Client: Which surface does this nanobody cover on the chemotaxis protein CheX from Alicyclobacillus?

Target: MEILSPMTELIDGIGNALGTVLPLPVSLGTPDVVDGAVYQPEMGVLVGVTGDFRGRIIIQASQSVFSSFGMNMYGMALEGDMLESFVGEIGNMIAGSTCTVISQKGLTLDITPPTVLVGHTKLSGFAHALKIPVDIDGVGELQVLLVLEEHLSQQ

Starting nanobody: QVQLQESGGGLVQPGGSLRLSCAASGRTFIIYFSSWFRQAPGKEREFVATAFGATGKTFYADSVQGRFTVSRDNAKNTVYLQMNSLKPEDTAVYYCAIFAKSPGERGKFYWGQGTQVTVSS

Predicted structure:
Amino acid sequence: MEILSPMTELIDGIGNALGTVLPLPVSLGTPDVVDGAVYQPEMGVLVGVTGDFRGRIIIQASQSVFSSFGMNMYGMALEGDMLESFVGEIGNMIAGSTCTVISQKGLTLDITPPTVLVGHTKLSGFAHALKIPVDIDGVGELQVLLVLEEHLSQQ
Amino acid sequence: QVQLQESGGGLVQPGGSLRLSCAASGRTFIIYFSSWFRQAPGKEREFVATAFGATGKTFYADSVQGRFTVSRDNAKNTVYLQMNSLKPEDTAVYYCAIFAKSPGERGKFYWGQGTQVTVSS
């Protein structure tokens, strides 16, 4: 019997959450390690995490990708502050579903309310982050950043 | 499956008020956001109001800003639209729309059957 690493379980949980929350087919690409700083494209949502993982999960994409989610999920074009609140809702939906999937794997993940990030930003203050590209069929690409403390995976 | 039932529509004079309710029922589900749309005869369905759960914010179409208030009662899985200072232009069928997810299913919009609001002297 093989026991997957906690990090592998988290990535699989995020993939499952994306696939069940969004009404569109999603495909996860190959994770890549990034060092020191990451530049956000236009919009993102940050969710803090504790429990078996500690740090932040960030979901980011262009404004046009999030607007397309609005059209597909909400049924209308979203702009301005309404789009920002919708992006926060996207983060909340994905994080909540991840918590559910992770608990079924015997792990615990506690999350914070989402923080919406607007504008091209530099994210720093970490040694390493794991960047997971995600293709959304018919819409475009988003990225999931796992900015986690190194000792979380020692189990 | 989630099922929605709107109520509270009716005939009201200009300047009057109505409170619409939208009760959501079904097996276990989580409601992520709740919206009201309306459709007047011969026109396309248009956005009226929405309430986002995570941010706690509400948004309104310009035509109803300041007159309508959307709210939620999570314990009852019910969404409300308080409509004040009603005008003949508010005459329409009002639809509740909820984006919700049940375990093992994709999230999606659920729509009610609609409730008629008529504002007339």

Consultant: A mostly helical patch, including CheX's Met73, Tyr74, Met82, Ser85, Phe86, Glu89 and Met93, with Thr20 and a neighboring loop. All structures and outcomes here are predictions, and experiments might disagree. Numbering is sequential along each chain. Each trial mutates the incumbent, the best nanobody so far, and is compared with it.

Client: The first trial changes tyrosine 32 to arginine in CDR1 and phenylalanine 109 to leucine in CDR3. The old rings touch CheX's Met93 and Met73, respectively. How would you classify the variant?

Consultant: Affinity-reducing, by prediction. Both replacements keep those partners, and Leu109 adds CheX's Tyr74, but contacts elsewhere disappear. Aromatic rings may suit the methionines better, though either mutation could be responsible.

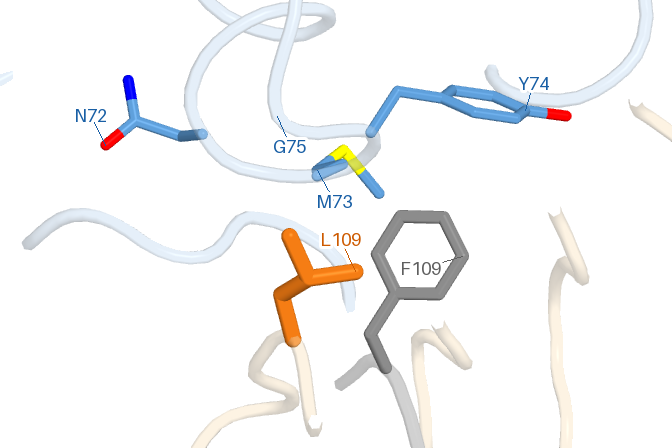
Phenylalanine 109 to leucine near CheX's Met73 and Tyr74, with the old side chain gray, the new one orange and target residues blue. Only one of the repeated predictions is pictured each time, with dashes for its possible hydrogen bonds; the text counts only contacts that most of the models share.

Client: Could phenylalanine 59 to methionine, with glycine 107 to lysine, boost binding? The CDR2 ring lies against CheX's Asp81, Met82 and Ser85; the CDR3 glycine forms a backbone hydrogen bond with CheX's Thr20.

Consultant: No, predicted binding falls sharply, and no reliable pose emerges. Losing the ring or crowding that backbone bond could each explain it.

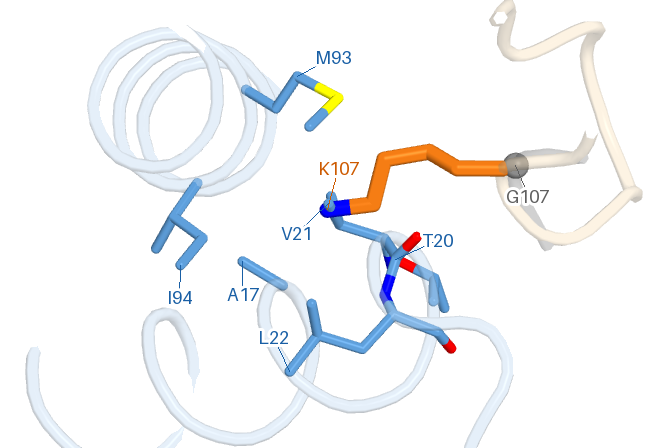
Glycine 107 to lysine, laid onto the earlier pose, near CheX's Thr20, Val21 and Met93.

Client: Would serine 35 to methionine make a stronger or weaker candidate? This CDR1 serine only grazes CheX's Tyr74.

Consultant: Weaker, the prediction suggests. Met35 presses against Tyr74, as the nanobody's Phe52 now does, while its framework Phe47 loses that contact. The extra bulk probably disturbs an already close fit.

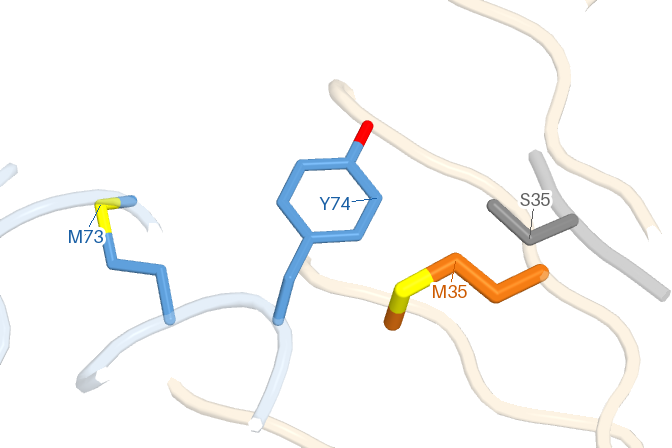
Serine 35 to methionine beside CheX's Met73 and Tyr74.

Client: Does glycine 53 to glutamine, in CDR2, impair binding? The glycine's backbone hydrogen-bonds to CheX's Glu89.

Consultant: No, it improves predicted binding and becomes the incumbent. The bond survives, the nanobody's Thr55 adds another backbone bond to Glu89, and its Phe52 reaches CheX's Tyr74. Replacing flexible glycine may steady the loop.

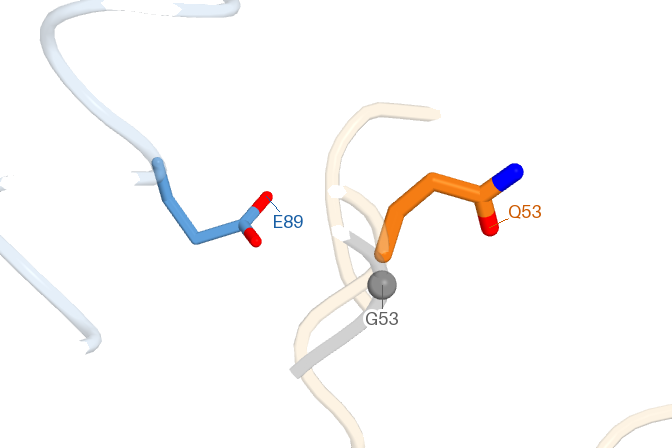
Glycine 53 to glutamine beside CheX's Glu89.

Client: How do you classify phenylalanine 33 to valine with lysine 101 to asparagine? The CDR1 ring touches CheX's Met73 and Tyr74, and the CDR3 lysine its Thr20 and Val21.

Consultant: About neutral in predicted affinity, so the incumbent stays. Val33 meets CheX's Glu89 and Met93 instead, while Asn101 hydrogen-bonds to CheX's Thr100 and Gly96 backbone. Gains and losses may cancel.

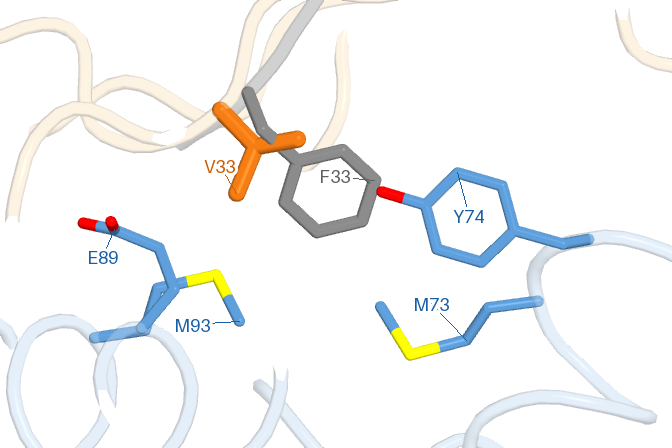
Phenylalanine 33 to valine among CheX's Met73, Tyr74, Glu89 and Met93.

Client: Could phenylalanine 33 to tyrosine boost binding, starting from those same Met73 and Tyr74 contacts?

Consultant: No, it is expected to reduce binding greatly. Tyr33 keeps Tyr74 but loses Met73, and the nanobody's Thr55 loses its backbone bond to CheX's Glu89. The added hydroxyl probably fits poorly in these largely nonpolar surroundings.

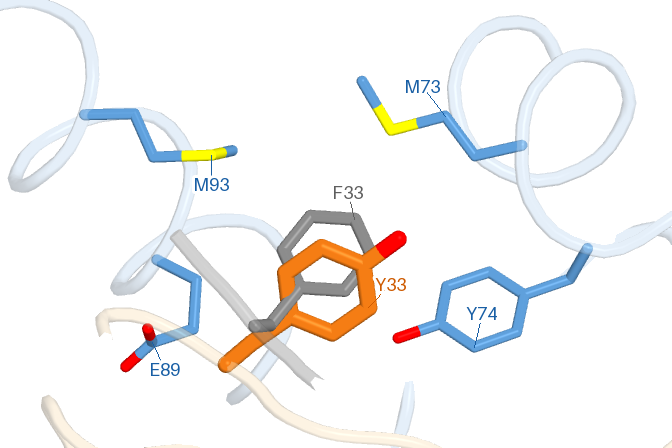
Phenylalanine 33 to tyrosine among CheX's Met73, Tyr74, Glu89 and Met93.

Client: Is phenylalanine 59 to methionine with glycine 107 to glutamine stronger or weaker? Again, the ring covers CheX's Asp81, Met82 and Ser85, and the glycine bonds to its Thr20.

Consultant: Much weaker in the prediction, with no trustworthy placement. Glutamine is uncharged, so lysine's charge cannot explain both results. The shared methionine and a long side chain at 107 both remain suspects.

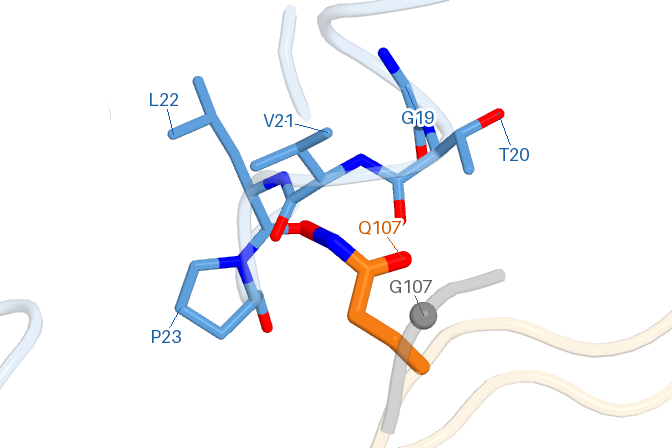
Glycine 107 to glutamine near CheX's Thr20, Val21 and Leu22.

Client: Does phenylalanine 52 to threonine impair binding? This CDR2 ring contacts CheX's Tyr74, Met82, Ser85, Phe86 and Glu89.

Consultant: Yes, predicted binding is severely impaired, and the complex becomes uncertain. A small polar side chain presumably cannot fill the space the ring occupies among those residues.

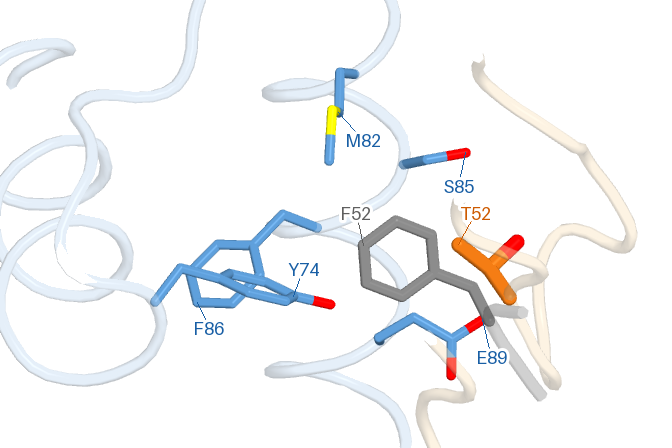
Phenylalanine 52 to threonine among CheX's Tyr74, Met82, Ser85, Phe86 and Glu89.

Client: Classify phenylalanine 33 to tyrosine together with phenylalanine 52 to tyrosine. Both rings touch CheX's Tyr74, the first also reaching Met73 and the second the stretch from Met82 to Glu89.

Consultant: Strongly affinity-reducing, as modelled, without a dependable pose. Burying hydroxyls may be costly, but Tyr33 alone already scores poorly, so Tyr52's share is unknown.

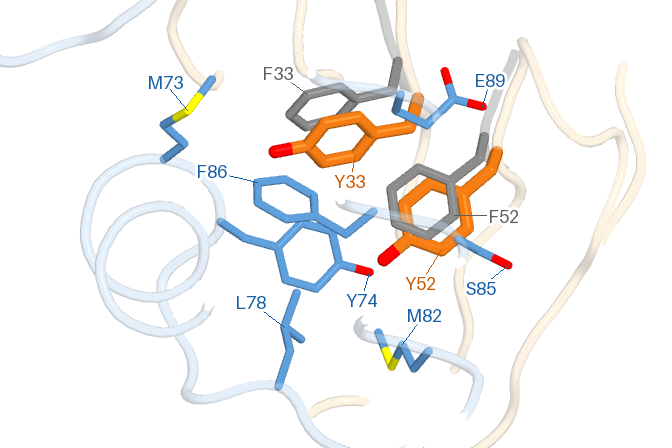
Phenylalanine 52 to tyrosine and phenylalanine 33 to tyrosine near CheX's Met73, Tyr74, Met82 and Phe86.

Client: Could glycine 56 to arginine with glycine 107 to alanine boost binding? The first, in CDR2, has no persistent target contact; the second has its backbone bond to CheX's Thr20.

Consultant: Yes, predicted binding rises, and the pair joins the incumbent. Ala107 keeps the bond and touches CheX's Val21. Arg56 finds no steady partner, but neighboring Thr55 gains a hydrogen bond to CheX's Glu89. A snug methyl group or a firmer CDR2 might help; the trial cannot separate them.

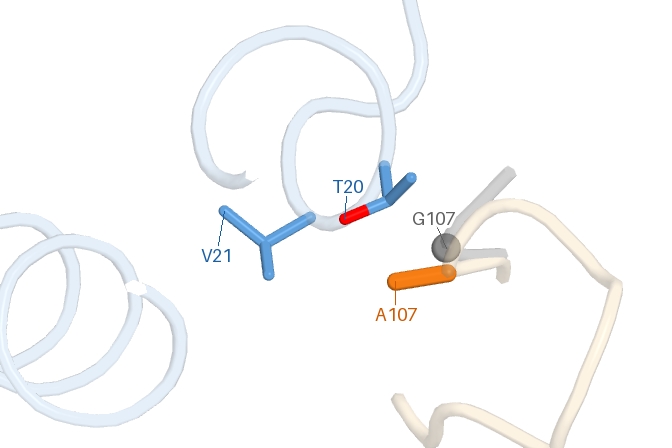
Glycine 107 to alanine beside CheX's Thr20 and Val21.

Client: Would threonine 28 to serine with isoleucine 31 to threonine be stronger or weaker? Neither CDR1 residue consistently touches CheX.

Consultant: Stronger, it seems from the prediction, and both are carried forward. Neither replacement makes a lasting contact. The nanobody's Thr50 now rests against CheX's Tyr74 and its Phe33 leaves CheX's Met73, but the contacts don't clearly explain the gain.

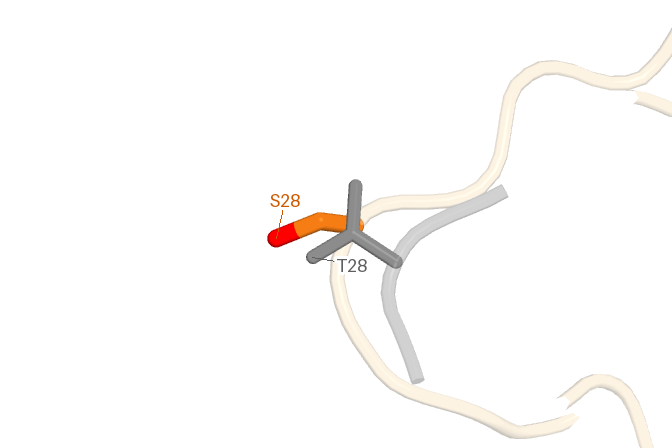
Threonine 28 to serine, with no target residue close enough to draw.

Client: Does serine 35 to threonine with phenylalanine 52 to valine impair binding? The serine now hydrogen-bonds to CheX's Tyr74, which the ring touches along with Met82, Ser85, Phe86 and Glu89.

Consultant: Yes, heavily, by prediction. Thr35 touches Tyr74 without the hydrogen bond, and Val52 retains only Ser85 and Glu89. That fits a need for bulk at 52, though both mutations may contribute.

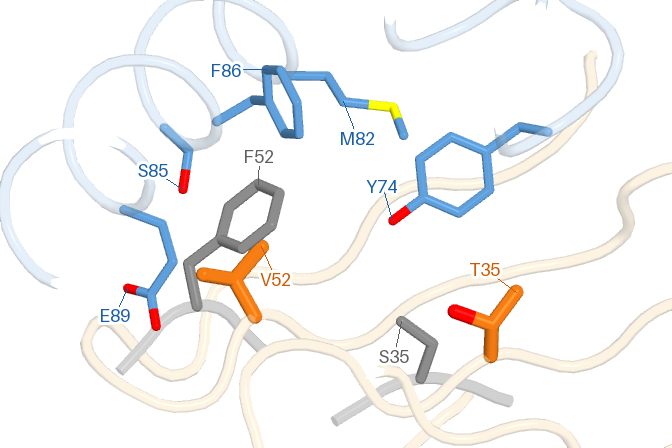
Phenylalanine 52 to valine and serine 35 to threonine near CheX's Tyr74, Met82, Phe86 and Glu89.

Client: How would you classify tyrosine 32 to methionine with threonine 50 to phenylalanine? The tyrosine rests on CheX's Met93; the CDR2 threonine touches and hydrogen-bonds to its Tyr74.

Consultant: Markedly affinity-reducing, in the prediction. Met32 adds CheX's Phe86, Glu89 and Ile90, and Phe50 adds its Met82. Yet Tyr74 loses hydrogen bonds from nanobody positions 35 and 50, and contact with Phe47 and Phe52. The new packing apparently cannot repay that disruption.

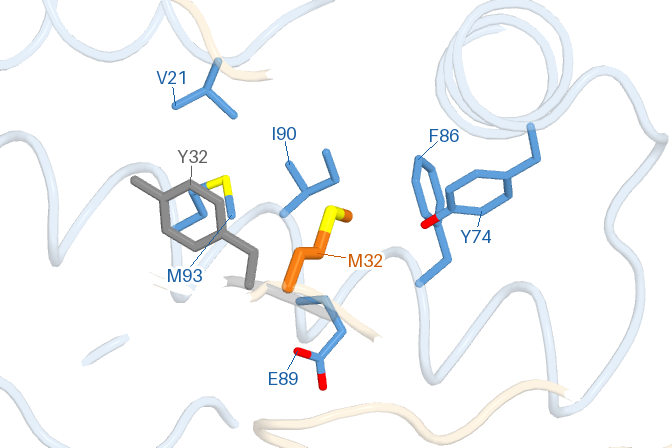
Tyrosine 32 to methionine near CheX's Phe86, Glu89, Ile90 and Met93.

Client: Could phenylalanine 33 to leucine with threonine 55 to arginine boost binding? The ring touches CheX's Tyr74; the CDR2 threonine hydrogen-bonds to its Ser85 and Glu89 and sits against Gly88.

Consultant: No, expected binding drops. Leu33 moves to Glu89, while Arg55 merely brushes the surface, including CheX's Glu84 and Glu89. Nearby opposite charges seem a poor substitute for threonine's hydrogen bonds, although the leucine may also matter.

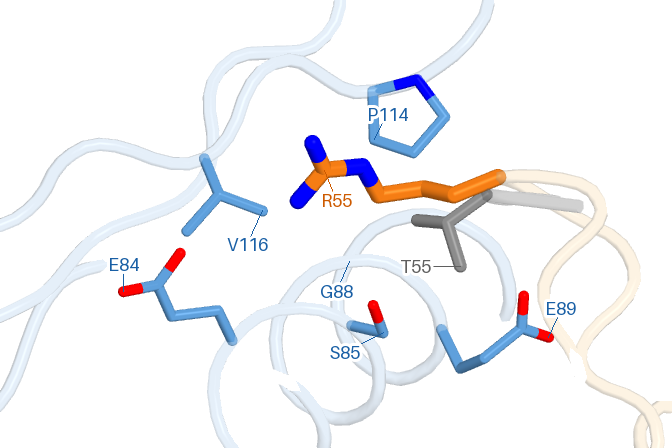
Threonine 55 to arginine near CheX's Glu84, Ser85, Glu89 and Pro114.

Client: Is tyrosine 32 to valine with serine 35 to arginine stronger or weaker? They start out touching CheX's Met93 and hydrogen-bonding to its Tyr74, respectively.

Consultant: Far weaker, as computed. Val32 keeps Met93, but Arg35 lies against Tyr74 without the bond, and the nanobody's Thr55 loses its bonds to CheX's Glu89. Crowding at 35 would fit the methionine result, though valine's role is unresolved.

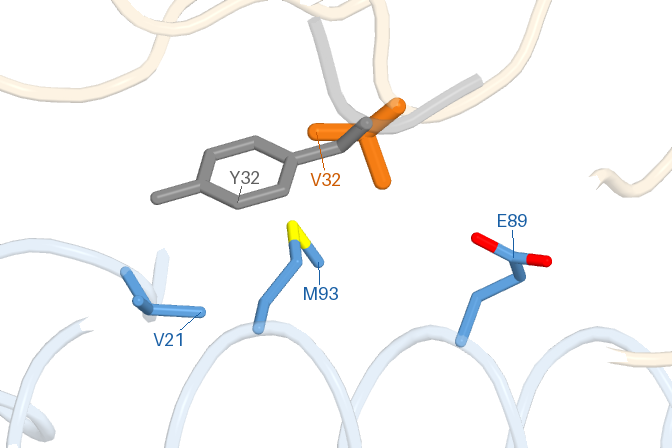
Tyrosine 32 to valine near CheX's Val21, Glu89 and Met93.

Client: Does alanine 107 to valine impair binding? The alanine touches CheX's Val21 and bonds to its Thr20 backbone.

Consultant: Yes, predicted binding is impaired. Val107 keeps both interactions and adds packing against Thr20, so lost contacts aren't the explanation. Its branched side chain may strain the loop or fit too tightly.

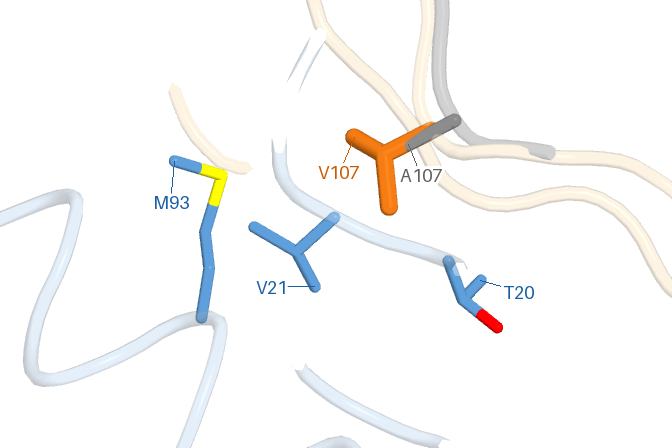
Alanine 107 to valine near CheX's Thr20, Val21 and Met93.

Client: Classify phenylalanine 59 to leucine with phenylalanine 99 to leucine. The first covers CheX's Asp81, Met82 and Ser85; the second, in CDR3, its Met73 and Met93.

Consultant: Affinity-reducing, by prediction, and the pose shifts. Leu59 meets CheX's Tyr74, Met76, Leu78 and Met82, while Leu99 moves to its Pro23. The nanobody's Phe33, Ser35 and Phe37 lose their interactions with Tyr74. One or both rings probably help set the orientation.

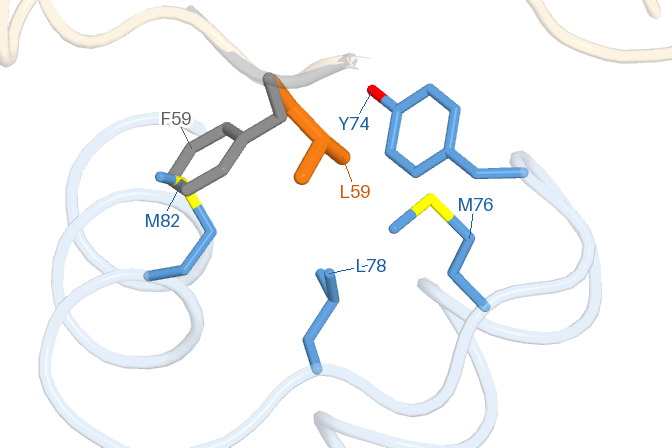
Phenylalanine 59 to leucine, with the old binder laid onto the new pose, near CheX's Tyr74, Met76, Leu78 and Met82.

Client: Which design is best overall?

Consultant: The incumbent carrying threonine 28 to serine, isoleucine 31 to threonine, glycine 53 to glutamine, glycine 56 to arginine and glycine 107 to alanine. Its predicted binding is far better than the starting design's, and its interface is modelled with confidence.

Final nanobody: QVQLQESGGGLVQPGGSLRLSCAASGRSFITYFSSWFRQAPGKEREFVATAFQATRKTFYADSVQGRFTVSRDNAKNTVYLQMNSLKPEDTAVYYCAIFAKSPGERAKFYWGQGTQVTVSS

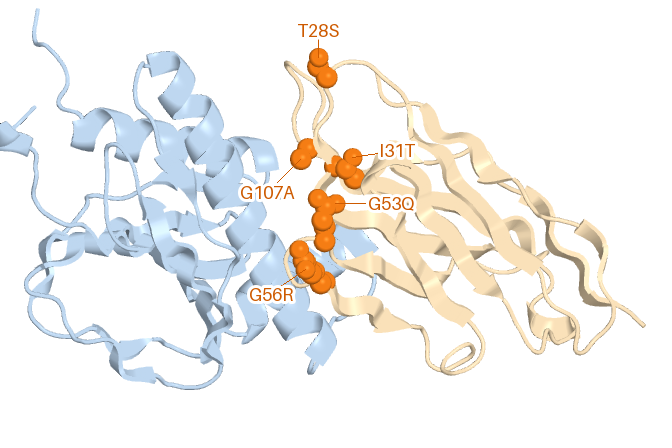
The whole final complex, with CheX pale blue, the nanobody pale orange and side chains that differ from the start as orange spheres.

Client: So what does this target want from a binder?

Consultant: The predictions favor surrounding CheX's Tyr74 with the nanobody's Phe33, Phe37, Phe47 and Phe52, while small hydroxyl-bearing Ser35 and Thr50 supply hydrogen bonds. Phe52 looks especially important, since it also reaches CheX's Met82 and Phe86. They also favor keeping the aromatics at 32, 59, 99 and 109 against CheX's methionines, although those positions change only in paired trials.

CheX's Glu89 suits backbone hydrogen bonds from nanobody positions 53 to 55, with glutamine preferred to glycine at 53 and threonine retained at 55. In CDR3, Arg106 bonds to the backbone of CheX's Gly19 and Leu22, while a small residue at 107, alanine in the best design, bonds to its Thr20.

The predictions argue against tyrosine at 33, bulk at 35, a small side chain at 52 and, less certainly, anything larger than alanine at 107. They favor modest changes in the loops that leave the aromatic core and its hydrogen bonds in place.